# Nanobody mutations against low molecular weight phosphotyrosine protein phosphatase

An arginine projects from a loop of low molecular weight phosphotyrosine protein phosphatase, amid a site that also includes acidic side chains and exposed backbone. This enzyme is the target, and the binder is a nanobody. All structures and effects reported here come from computational prediction rather than measurement.

Target sequence: MAQGSGKSVLFVCLGNICRSPIAEAVFRKLVTDAGTSKEWSIDSAATSDWNVGSSPDSRALKCLKSHGIETAHRAQQITRDDFLSYDYILCMDESNLRDLKRKGSQVQNSKAKIELLGSYDPQKKLIIEDPYYGRDEDFETVYQQCIRCCKSFLERT

Starting nanobody: QVQLVESGGGLVQPGGSLRLSCAASGFTFEDYYMNWYRQVPGQGLEWVTSINLNSRAVYADSVKGRFTVSRDNPKSTVSLQMNSLKPEDTGVYYCMAVDYVYVSDNHWGQGTQVTVSS

This is the structural model for those sequences.
């Protein structure tokens, strides 16, 4: 009975400073507002080690704050254990997906379902583009995609 | 009310070790990101390490490999094991807590002094 109430999701992008921290913070707020936060383990990580220890990009923090959301997240790299620990690993683009499926195939008895977060978007915007070289408006686009996808994901799980 | 109390500081020789502890009360400890910061004499406040809700830790480059942070959610404590201490590690170490969803002003402890000197 307790087995069916524990769920886990890891949001993943390349650097864990722009996209996946937004997705994590959005999903955490959604489950908290729904009163179901204790049913979930939620985190985010990077495929690379480039930004480990860094706070999210200031533009991501600004975007989240304009929607009443803050985070103290610091970037971390995905590990082999994550493929054994998480029910879902949800990533942002095809490059993330290819890398994660390659890494996951090297882990015996991996339980994680590795999917694009955008596959949950009712608007069929499959790819959540990296806003790093973009403008503040690109971060808002990422936020809106994450809201739609996380709501749909929560409904189906 | 929220309270964070650091302990375990002291005087130690270079190469020595110390273990800091931070006891928390007045909030749901497992819902908080826990952090260690330090105030080094003549410098600003420096982030040392964070440990998230899943006990996953990240470290500043200056302490990586020497310091280990851990949390004990049932006891509402966070600990910092400091090995191979250097004079540069001298400072006041602060425990800091941040709610991951309903962020308000950060909650800070009073600090504990660490002095690394011959």
């Amino acid at each position: 009975m307790a087995q069916g109430s524990g769920k886990s999701v890891l949001f993943v992008c390349l650097g864990n400073i722009c996209r996946s921290p937004i997705a994590e913070a959005v999903f955490r707020k959604l489950v908290t507002d729904a009163g179901t936060s204790k049913e979930w383990s939620i985190d985010s990580a990077a495929t690379s080690d480039w930004n480990v220890g860094s706070s999210p990009d200031s533009r991501a923090l600004k975007c989240l704050k304009s929607h009443g959301i803050e985070t103290a997240h610091r970037a971390q790299q995905i590990t082999r254990d994550d493929f054994l620990s998480y029910d879902y690993i949800l990533c942002m683009d095809e490059s993330n997906l290819r890398d994660l499926k390659r890494k996951g195939s090297q882990v015996q008895n991996s339980k994680a379902k590795i999917e694009l977060l955008g596959s949950y978007d009712p608007q069929k915007k499959l790819i959540i583009e990296d806003p790093y070289y973009g403008r503040d408006e690109d971060f808002e686009t990422v936020y809106q995609q994450c809201i739609r996808c996380c709501k749909s994901f929560l409904e189906r799980t | 009310q929220v309270q964070l109390v650091e302990s375990g500081g002291g005087l130690v020789q270079p190469g020595g070790s110390l273990r800091l502890s931070c006891a928390a009360s007045g909030f749901t400890f497992e819902d908080y990101y826990m952090n260690w910061y330090r105030q080094v004499p003549g410098q600003g406040l420096e982030w040392v390490t964070s440990i998230n809700l899943n006990s996953r830790a990240v470290y500043a480059d200056s302490v990586k490999g020497r310091f280990t942070v851990s949390r004990d959610n049932p006891k509402s404590t966070v600990s910092l094991q400091m090995n191979s201490l250097k004079p540069e590690d001298t400072g006041v170490y602060y425990c800091m807590a941040v709610d991951y969803v309903y962020v308000s002003d950060n909650h800070w402890g009073q600090g504990t002094q660490v002095t690394v000197s011959s």

Numbering is sequential along each chain, without an antibody scheme. Each mutant is made from and compared with the reference, the best design up to that point. Mutations are always in the nanobody, whose binding loops are CDR1, CDR2 and CDR3.

## Valine 101 to leucine

What does a slightly longer hydrophobic side chain do in CDR3? Predicted affinity rises sharply, and this mutant becomes the reference. Val101 rests against the target's Arg28 and Thr32, whereas Leu101 only grazes Lys29, Thr32 and Glu70. These lighter contacts do not explain the gain.

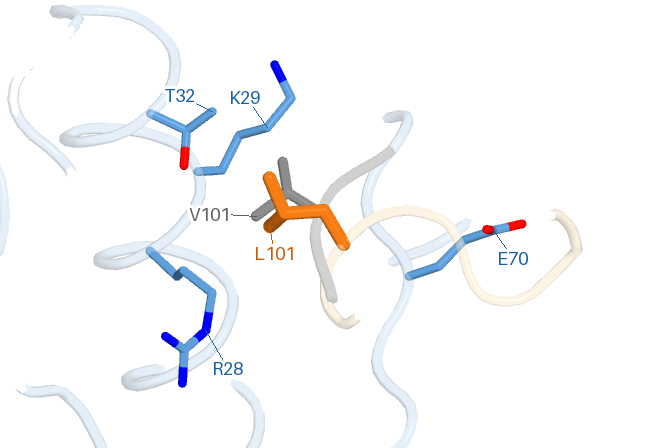
Valine 101 to leucine, with the old side chain gray, the new one orange, and target Arg28, Lys29, Thr32 and Glu70 blue. Here and below, any dashes link polar atoms that lie close in one sampled model; the text counts only contacts that most of the models share.

## Tyrosine 33 to lysine, asparagine 52 to aspartate, leucine 101 to phenylalanine

How does the nanobody respond to a mutation in each CDR? The combination is predicted to be severely damaging, with no reliable pose. In the reference, Tyr33 lies against target Ala72 and His73, Asn52 hydrogen-bonds to Asp43, and Leu101 makes only glancing contact. Asp52 might repel the target's Asp43, but no mutation can be singled out.

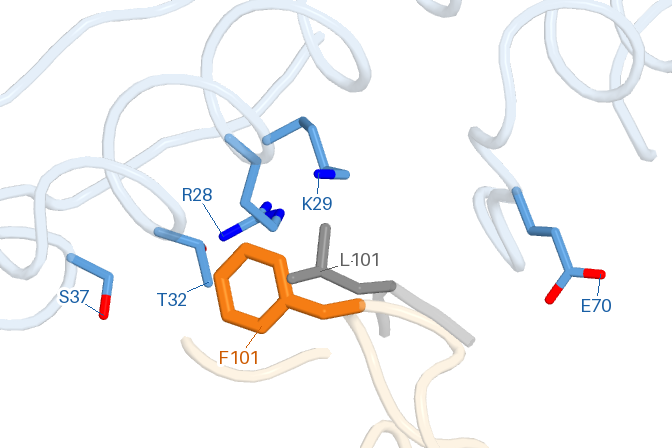
Leucine 101 to phenylalanine, overlaid on the reference pose near target Arg28, Lys29, Thr32 and Glu70.

## Tyrosine 33 to arginine

What follows when this CDR1 ring becomes a long, positive side chain? The mutation is predicted to be tolerated, with no clear gain, so the reference stays. Arg33 keeps tyrosine's packing on target Ala72 and His73, reaches Arg74 and hydrogen-bonds to the Ala72 backbone. The nanobody's Asn54 also gains a hydrogen bond to Asp43, while its Tyr100 gains one to His73 and meets Ala72. Extra contacts need not raise predicted affinity.

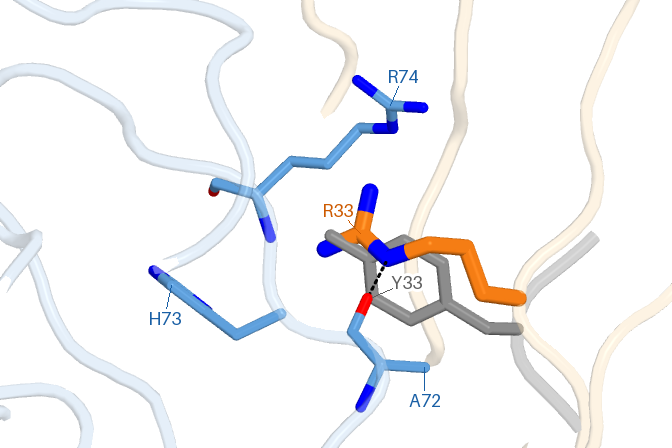
Tyrosine 33 to arginine, beside target Ala72, His73 and Arg74.

## Asparagine 54 to aspartate, valine 98 to tyrosine, valine 103 to arginine

What happens with an acid in CDR2 and two larger residues in CDR3? Predicted affinity falls steeply, and the binding arrangement becomes uncertain. In the reference, Asn54 hydrogen-bonds to the target's Ile42 backbone. Both valines touch Ala72, and Val103 also lies along Glu70 and Thr71, its backbone bonding to Glu70. Crowding in CDR3 or an acid near target Asp43 could be responsible.

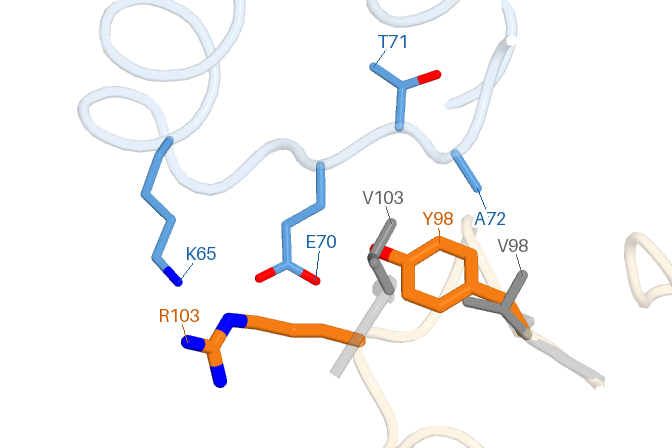
Valine 103 to arginine and valine 98 to tyrosine, overlaid on the reference pose near target Glu70, Thr71 and Ala72.

## Aspartate 31 to lysine, tyrosine 33 to phenylalanine, serine 50 to alanine

What comes of reversing a CDR1 charge and removing hydroxyls from CDR1 and CDR2? The set is predicted to be damaging. Position 31 has no lasting target contact in either form, and position 50 merely brushes Arg74 in both. Phe33 keeps tyrosine's contact with target Ala72 but loses His73, which may contribute, although the mutations are not separated.

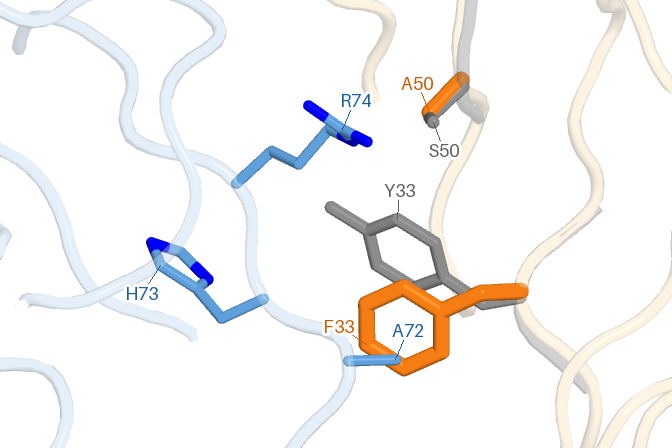
Tyrosine 33 to phenylalanine and serine 50 to alanine, near target Ala72, His73 and Arg74.

## Tyrosine 33 to arginine, aspartate 99 to histidine, valine 103 to threonine

How does Arg33 fare alongside two CDR3 mutations? Together they are predicted to be advantageous, and all three enter the reference. Arg33 repeats its earlier contacts, and His99 skims target Ala72, where aspartate had no steady partner. Threonine has valine's branched shape plus a hydroxyl, so Thr103 keeps the backbone bond to Glu70 and adds a side-chain one.

Elsewhere in the nanobody, framework Tyr37 gains a hydrogen bond to Arg74, Val58 reaches Val52, and Tyr100 pairs backbones with Ala72. Since Arg33 alone is neutral, the gain probably involves one or both CDR3 mutations.

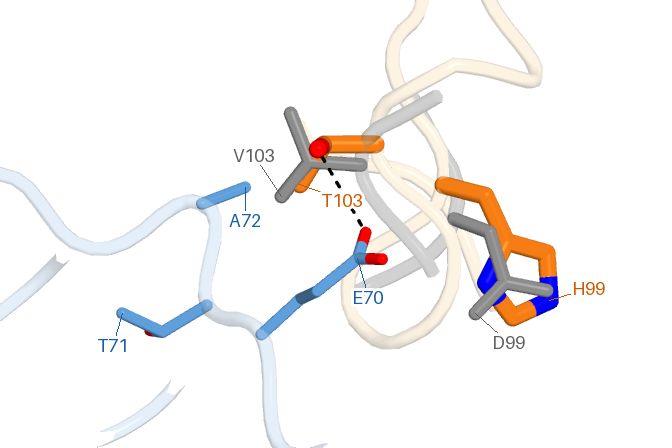
Valine 103 to threonine and aspartate 99 to histidine, beside target Glu70, Thr71 and Ala72.

## Tyrosine 100 to phenylalanine, leucine 101 to threonine

What if one CDR3 residue loses a hydroxyl and its neighbour gains one? Predicted affinity rises, making this the new reference. Phe100 gives up tyrosine's hydrogen bonds to target Glu24 and His73, but keeps the packing on Arg28, Ala72 and His73 and the backbone bond to Ala72. Leu101 sits against Arg28 and Thr32 in the preceding design, while Thr101 just brushes Arg28 and Glu70. The nanobody's Arg33 also ends up near the like-charged Arg74. None of this readily explains the improvement.

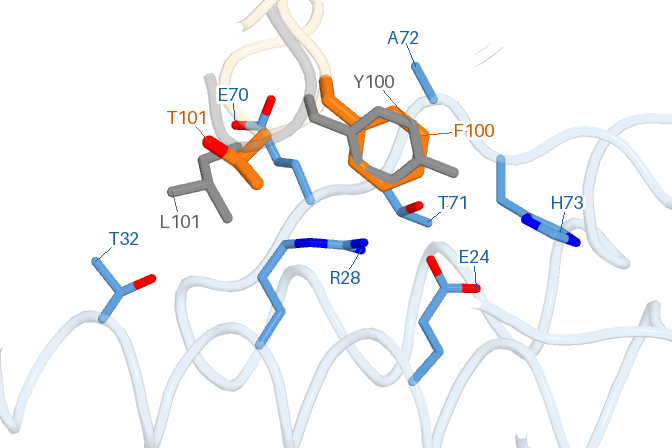
Tyrosine 100 to phenylalanine and leucine 101 to threonine, with target Glu24, Arg28, Thr32, Glu70, Ala72 and His73.

## Threonine 101 to asparagine

How does a different small polar residue perform at this CDR3 position? It is predicted to be highly damaging, and no dependable pose emerges. Thr101 has only faint contact with target Arg28 and Glu70, so lost contacts are a poor explanation. Valine, leucine and threonine all carry methyl groups that asparagine lacks, which might matter for the loop's shape.

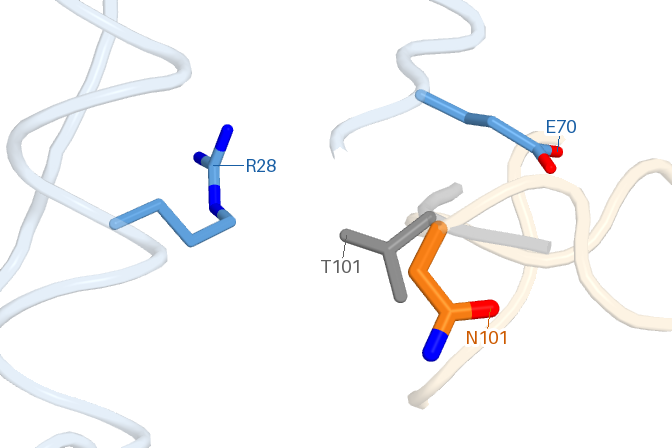
Threonine 101 to asparagine, overlaid on the reference pose near target Arg28 and Glu70.

## Valine 58 to serine

What does a smaller, polar side chain do at the end of CDR2? Predicted affinity drops heavily. Val58 nestles among target Val52, Gly53, Arg74 and Gln76, while Ser58 holds no steady contact. This single mutation suggests that the patch needs nonpolar bulk, which can pack against even the carbon stems of arginine and glutamine.

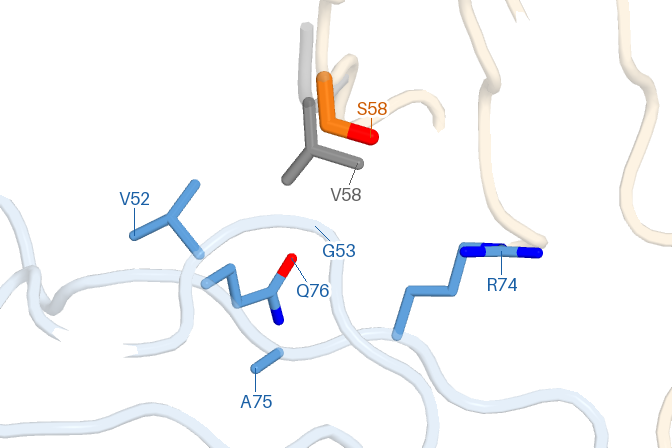
Valine 58 to serine, among target Val52, Gly53, Arg74 and Gln76.

## Phenylalanine 100 to isoleucine

What is the effect of trading this CDR3 ring for a branched chain? Predicted affinity falls. Ile100 retains the packing on target Arg28 and Ala72 and the backbone bond, but loses His73, suggesting that the ring's reach matters. The nanobody's Thr101 settles against Arg28 and its Arg33 leaves the like-charged Arg74, without making up the loss.

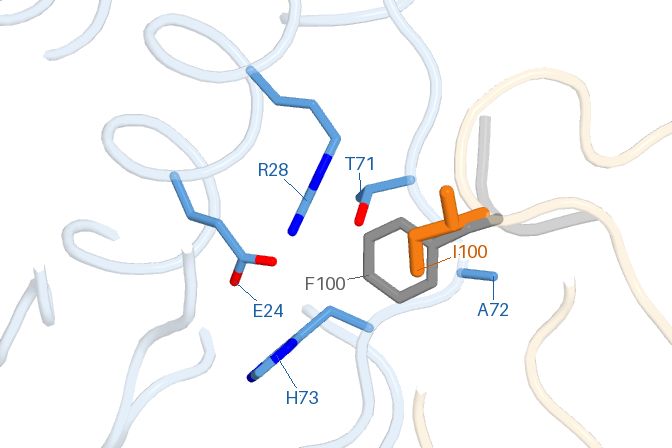
Phenylalanine 100 to isoleucine, beside target Arg28, Ala72 and His73.

## Arginine 56 to lysine, valine 58 to isoleucine

How do two conservative CDR2 mutations fare? They are predicted to be very damaging, leaving the pose unresolved. Arg56 lies along target Gln76, hydrogen-bonds to the Gln77 backbone and forms a salt bridge with Asp82. Lysine keeps the charge but lacks the broad guanidinium group that can serve several partners. Ile58 might instead crowd valine's patch, so the cause remains open.

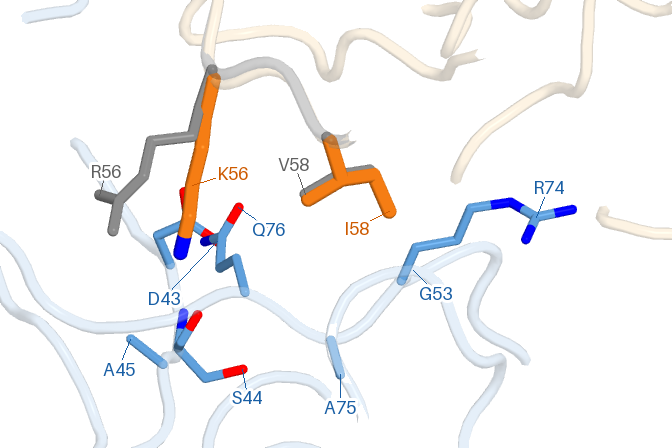
Arginine 56 to lysine and valine 58 to isoleucine, overlaid on the reference pose near target Asp43, Gly53, Arg74 and Gln76.

## Arginine 56 to glutamine, serine 104 to tyrosine

What results from a neutral residue in CDR2 and a new ring in CDR3? Predicted affinity falls a long way, with no trustworthy placement on the target. Glutamine cannot reproduce arginine's salt bridge to target Asp82. Ser104 hardly meets Glu70, but a bulky replacement could also interfere.

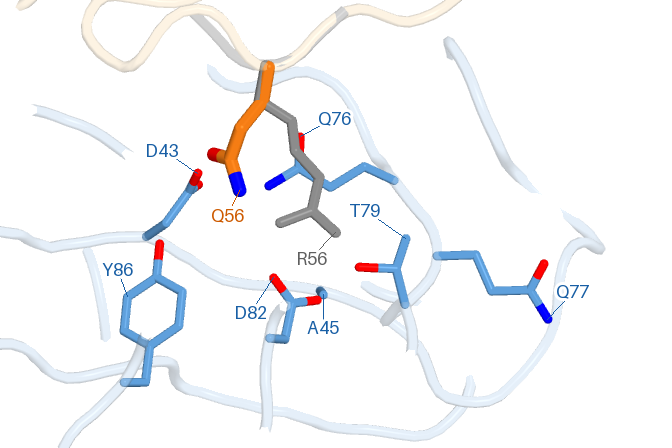
Arginine 56 to glutamine, overlaid on the reference pose near target Gln76, Gln77 and Asp82.

## Phenylalanine 100 to tyrosine

What does restoring this CDR3 hydroxyl do? Predicted affinity is essentially unchanged, and the reference keeps phenylalanine. Tyr100 preserves the ring's contacts, touches target Glu24 and regains hydrogen bonds to Glu24 and His73, which may only repay the cost of displacing water. The earlier gain from mutating positions 100 and 101 together therefore probably comes from Thr101.

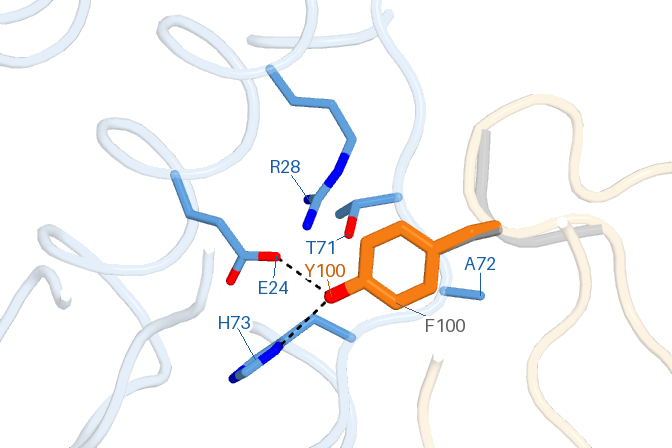
Phenylalanine 100 to tyrosine, with target Glu24, Arg28, Ala72 and His73.

## Phenylalanine 100 to histidine

How does a smaller, more polar ring compare here? It is predicted to be damaging. His100 keeps target Arg28 and the backbone bond but no longer packs against Ala72 or His73. The nanobody's Arg33 shifts from near Arg74 to meet His73. Like the isoleucine mutant, this suggests that a six-membered ring covers the surface better.

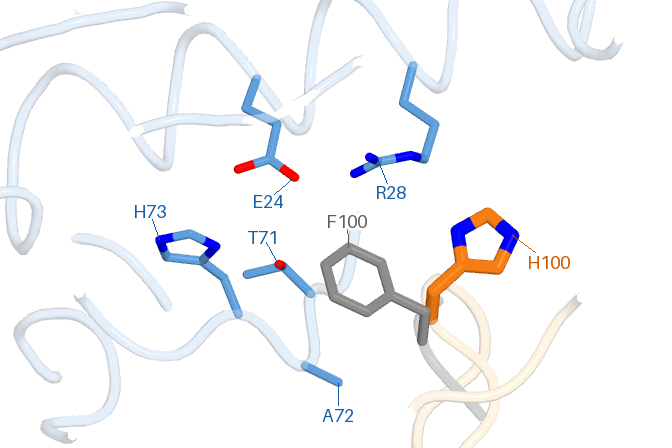
Phenylalanine 100 to histidine, beside target Arg28, Ala72 and His73.

## Arginine 33 to histidine, valine 58 to alanine, threonine 103 to alanine

What happens when a side chain shrinks in every CDR? Predicted affinity plunges, and the pose cannot be assigned with confidence. In the reference, Arg33 leans on target Arg74, Val58 fills its patch, and Thr103 bonds to Glu70 while touching Thr71 and Ala72. Alanine would remove both valine's bulk and threonine's hydroxyl, but their shares of the loss are unknown.

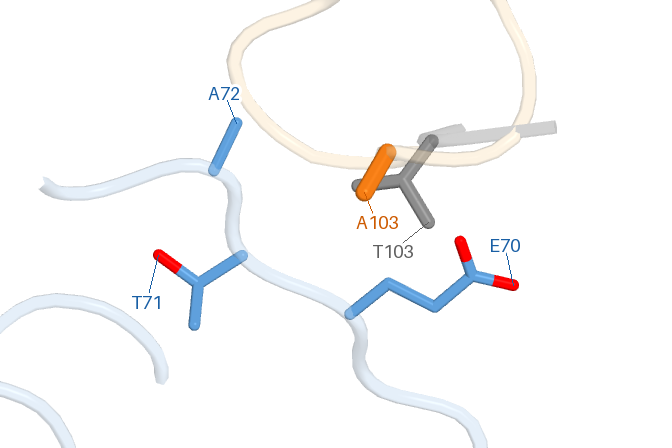
Threonine 103 to alanine, overlaid on the reference pose near target Glu70, Thr71 and Ala72.

## Tyrosine 102 to phenylalanine

What does removing this CDR3 hydroxyl do? The mutation is predicted to be severely damaging, though the model finds no convincing pose. Tyr102 only grazes target Glu70, so its contacts do not account for the result. The hydroxyl might support the loop's own conformation.

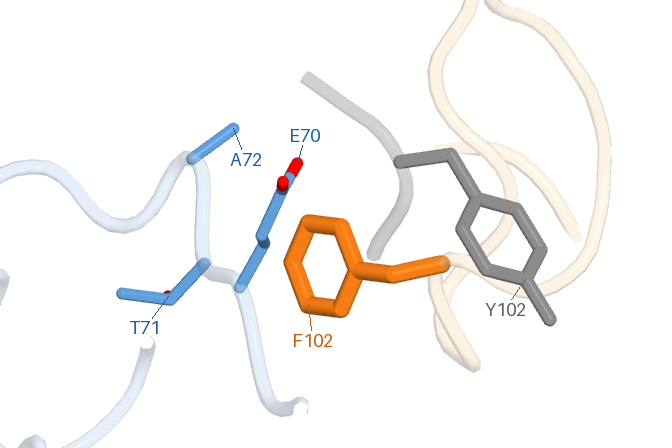
Tyrosine 102 to phenylalanine, overlaid on the reference pose near target Glu70, Thr71 and Ala72.

## Arginine 56 to tyrosine, valine 58 to serine

How does CDR2 respond to a ring paired with a small polar residue? Predicted affinity falls sharply, again without a secure pose. Tyr56 lacks the charge to pair with target Asp82. However, Ser58 alone already causes a large loss, so this mutant says little about tyrosine.

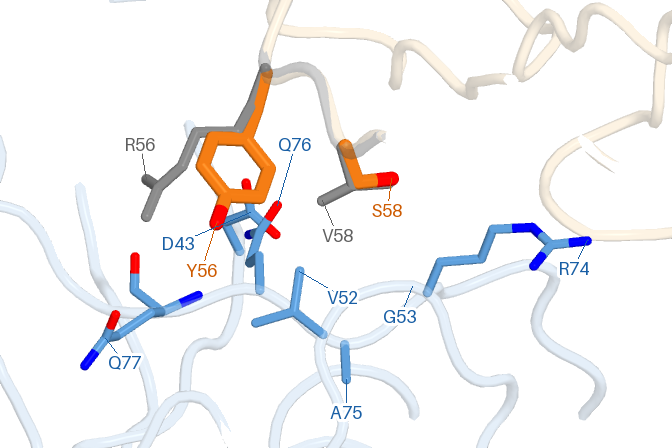
Arginine 56 to tyrosine and valine 58 to serine, overlaid on the reference pose near target Val52, Gly53, Arg74, Gln76 and Gln77.

## What this target wants from a binder

The best design carries Arg33, His99, Phe100, Thr101 and Thr103. Its predicted affinity is far above that of the starting nanobody, and its interface is modelled with confidence.

Final nanobody: QVQLVESGGGLVQPGGSLRLSCAASGFTFEDYRMNWYRQVPGQGLEWVTSINLNSRAVYADSVKGRFTVSRDNPKSTVSLQMNSLKPEDTGVYYCMAVHFTYTSDNHWGQGTQVTVSS

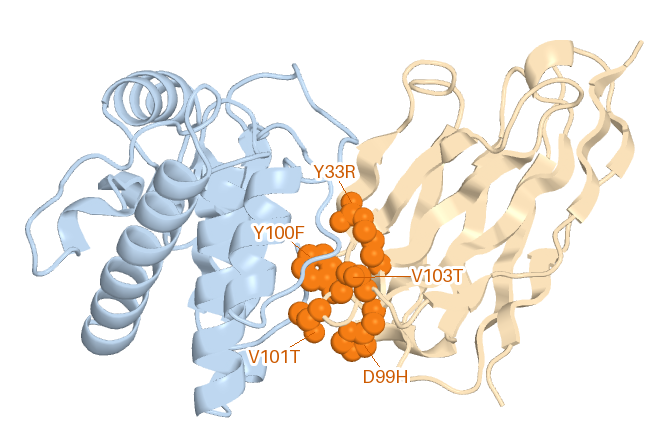
The final complex, with the target pale blue, the nanobody pale orange, and side chains that differ from the start as orange spheres.

The predictions favor surrounding the target's Arg74 with the nanobody's Tyr37, Trp47 and Val58, joined by Arg33 despite its like charge. Position 58 appears to need a compact nonpolar side chain. They also favor keeping the polar contacts of CDR2: Asn52 to target Asp43, Asn54 to the Ile42 backbone, and Arg56 to Gln77 and Asp82. Every mutant altering these fares much worse, though each carries other mutations too.

In CDR3, the predictions favor phenylalanine or tyrosine at 100, spanning target Arg28, Ala72 and His73. Threonine is preferred at 101, and small branched residues at 98 and 103 sit against Ala72, with Thr103 also bonding to Glu70. They argue against serine at 58, isoleucine or histidine at 100, asparagine at 101 and phenylalanine at 102, the last two showing that even residues with little target contact can matter.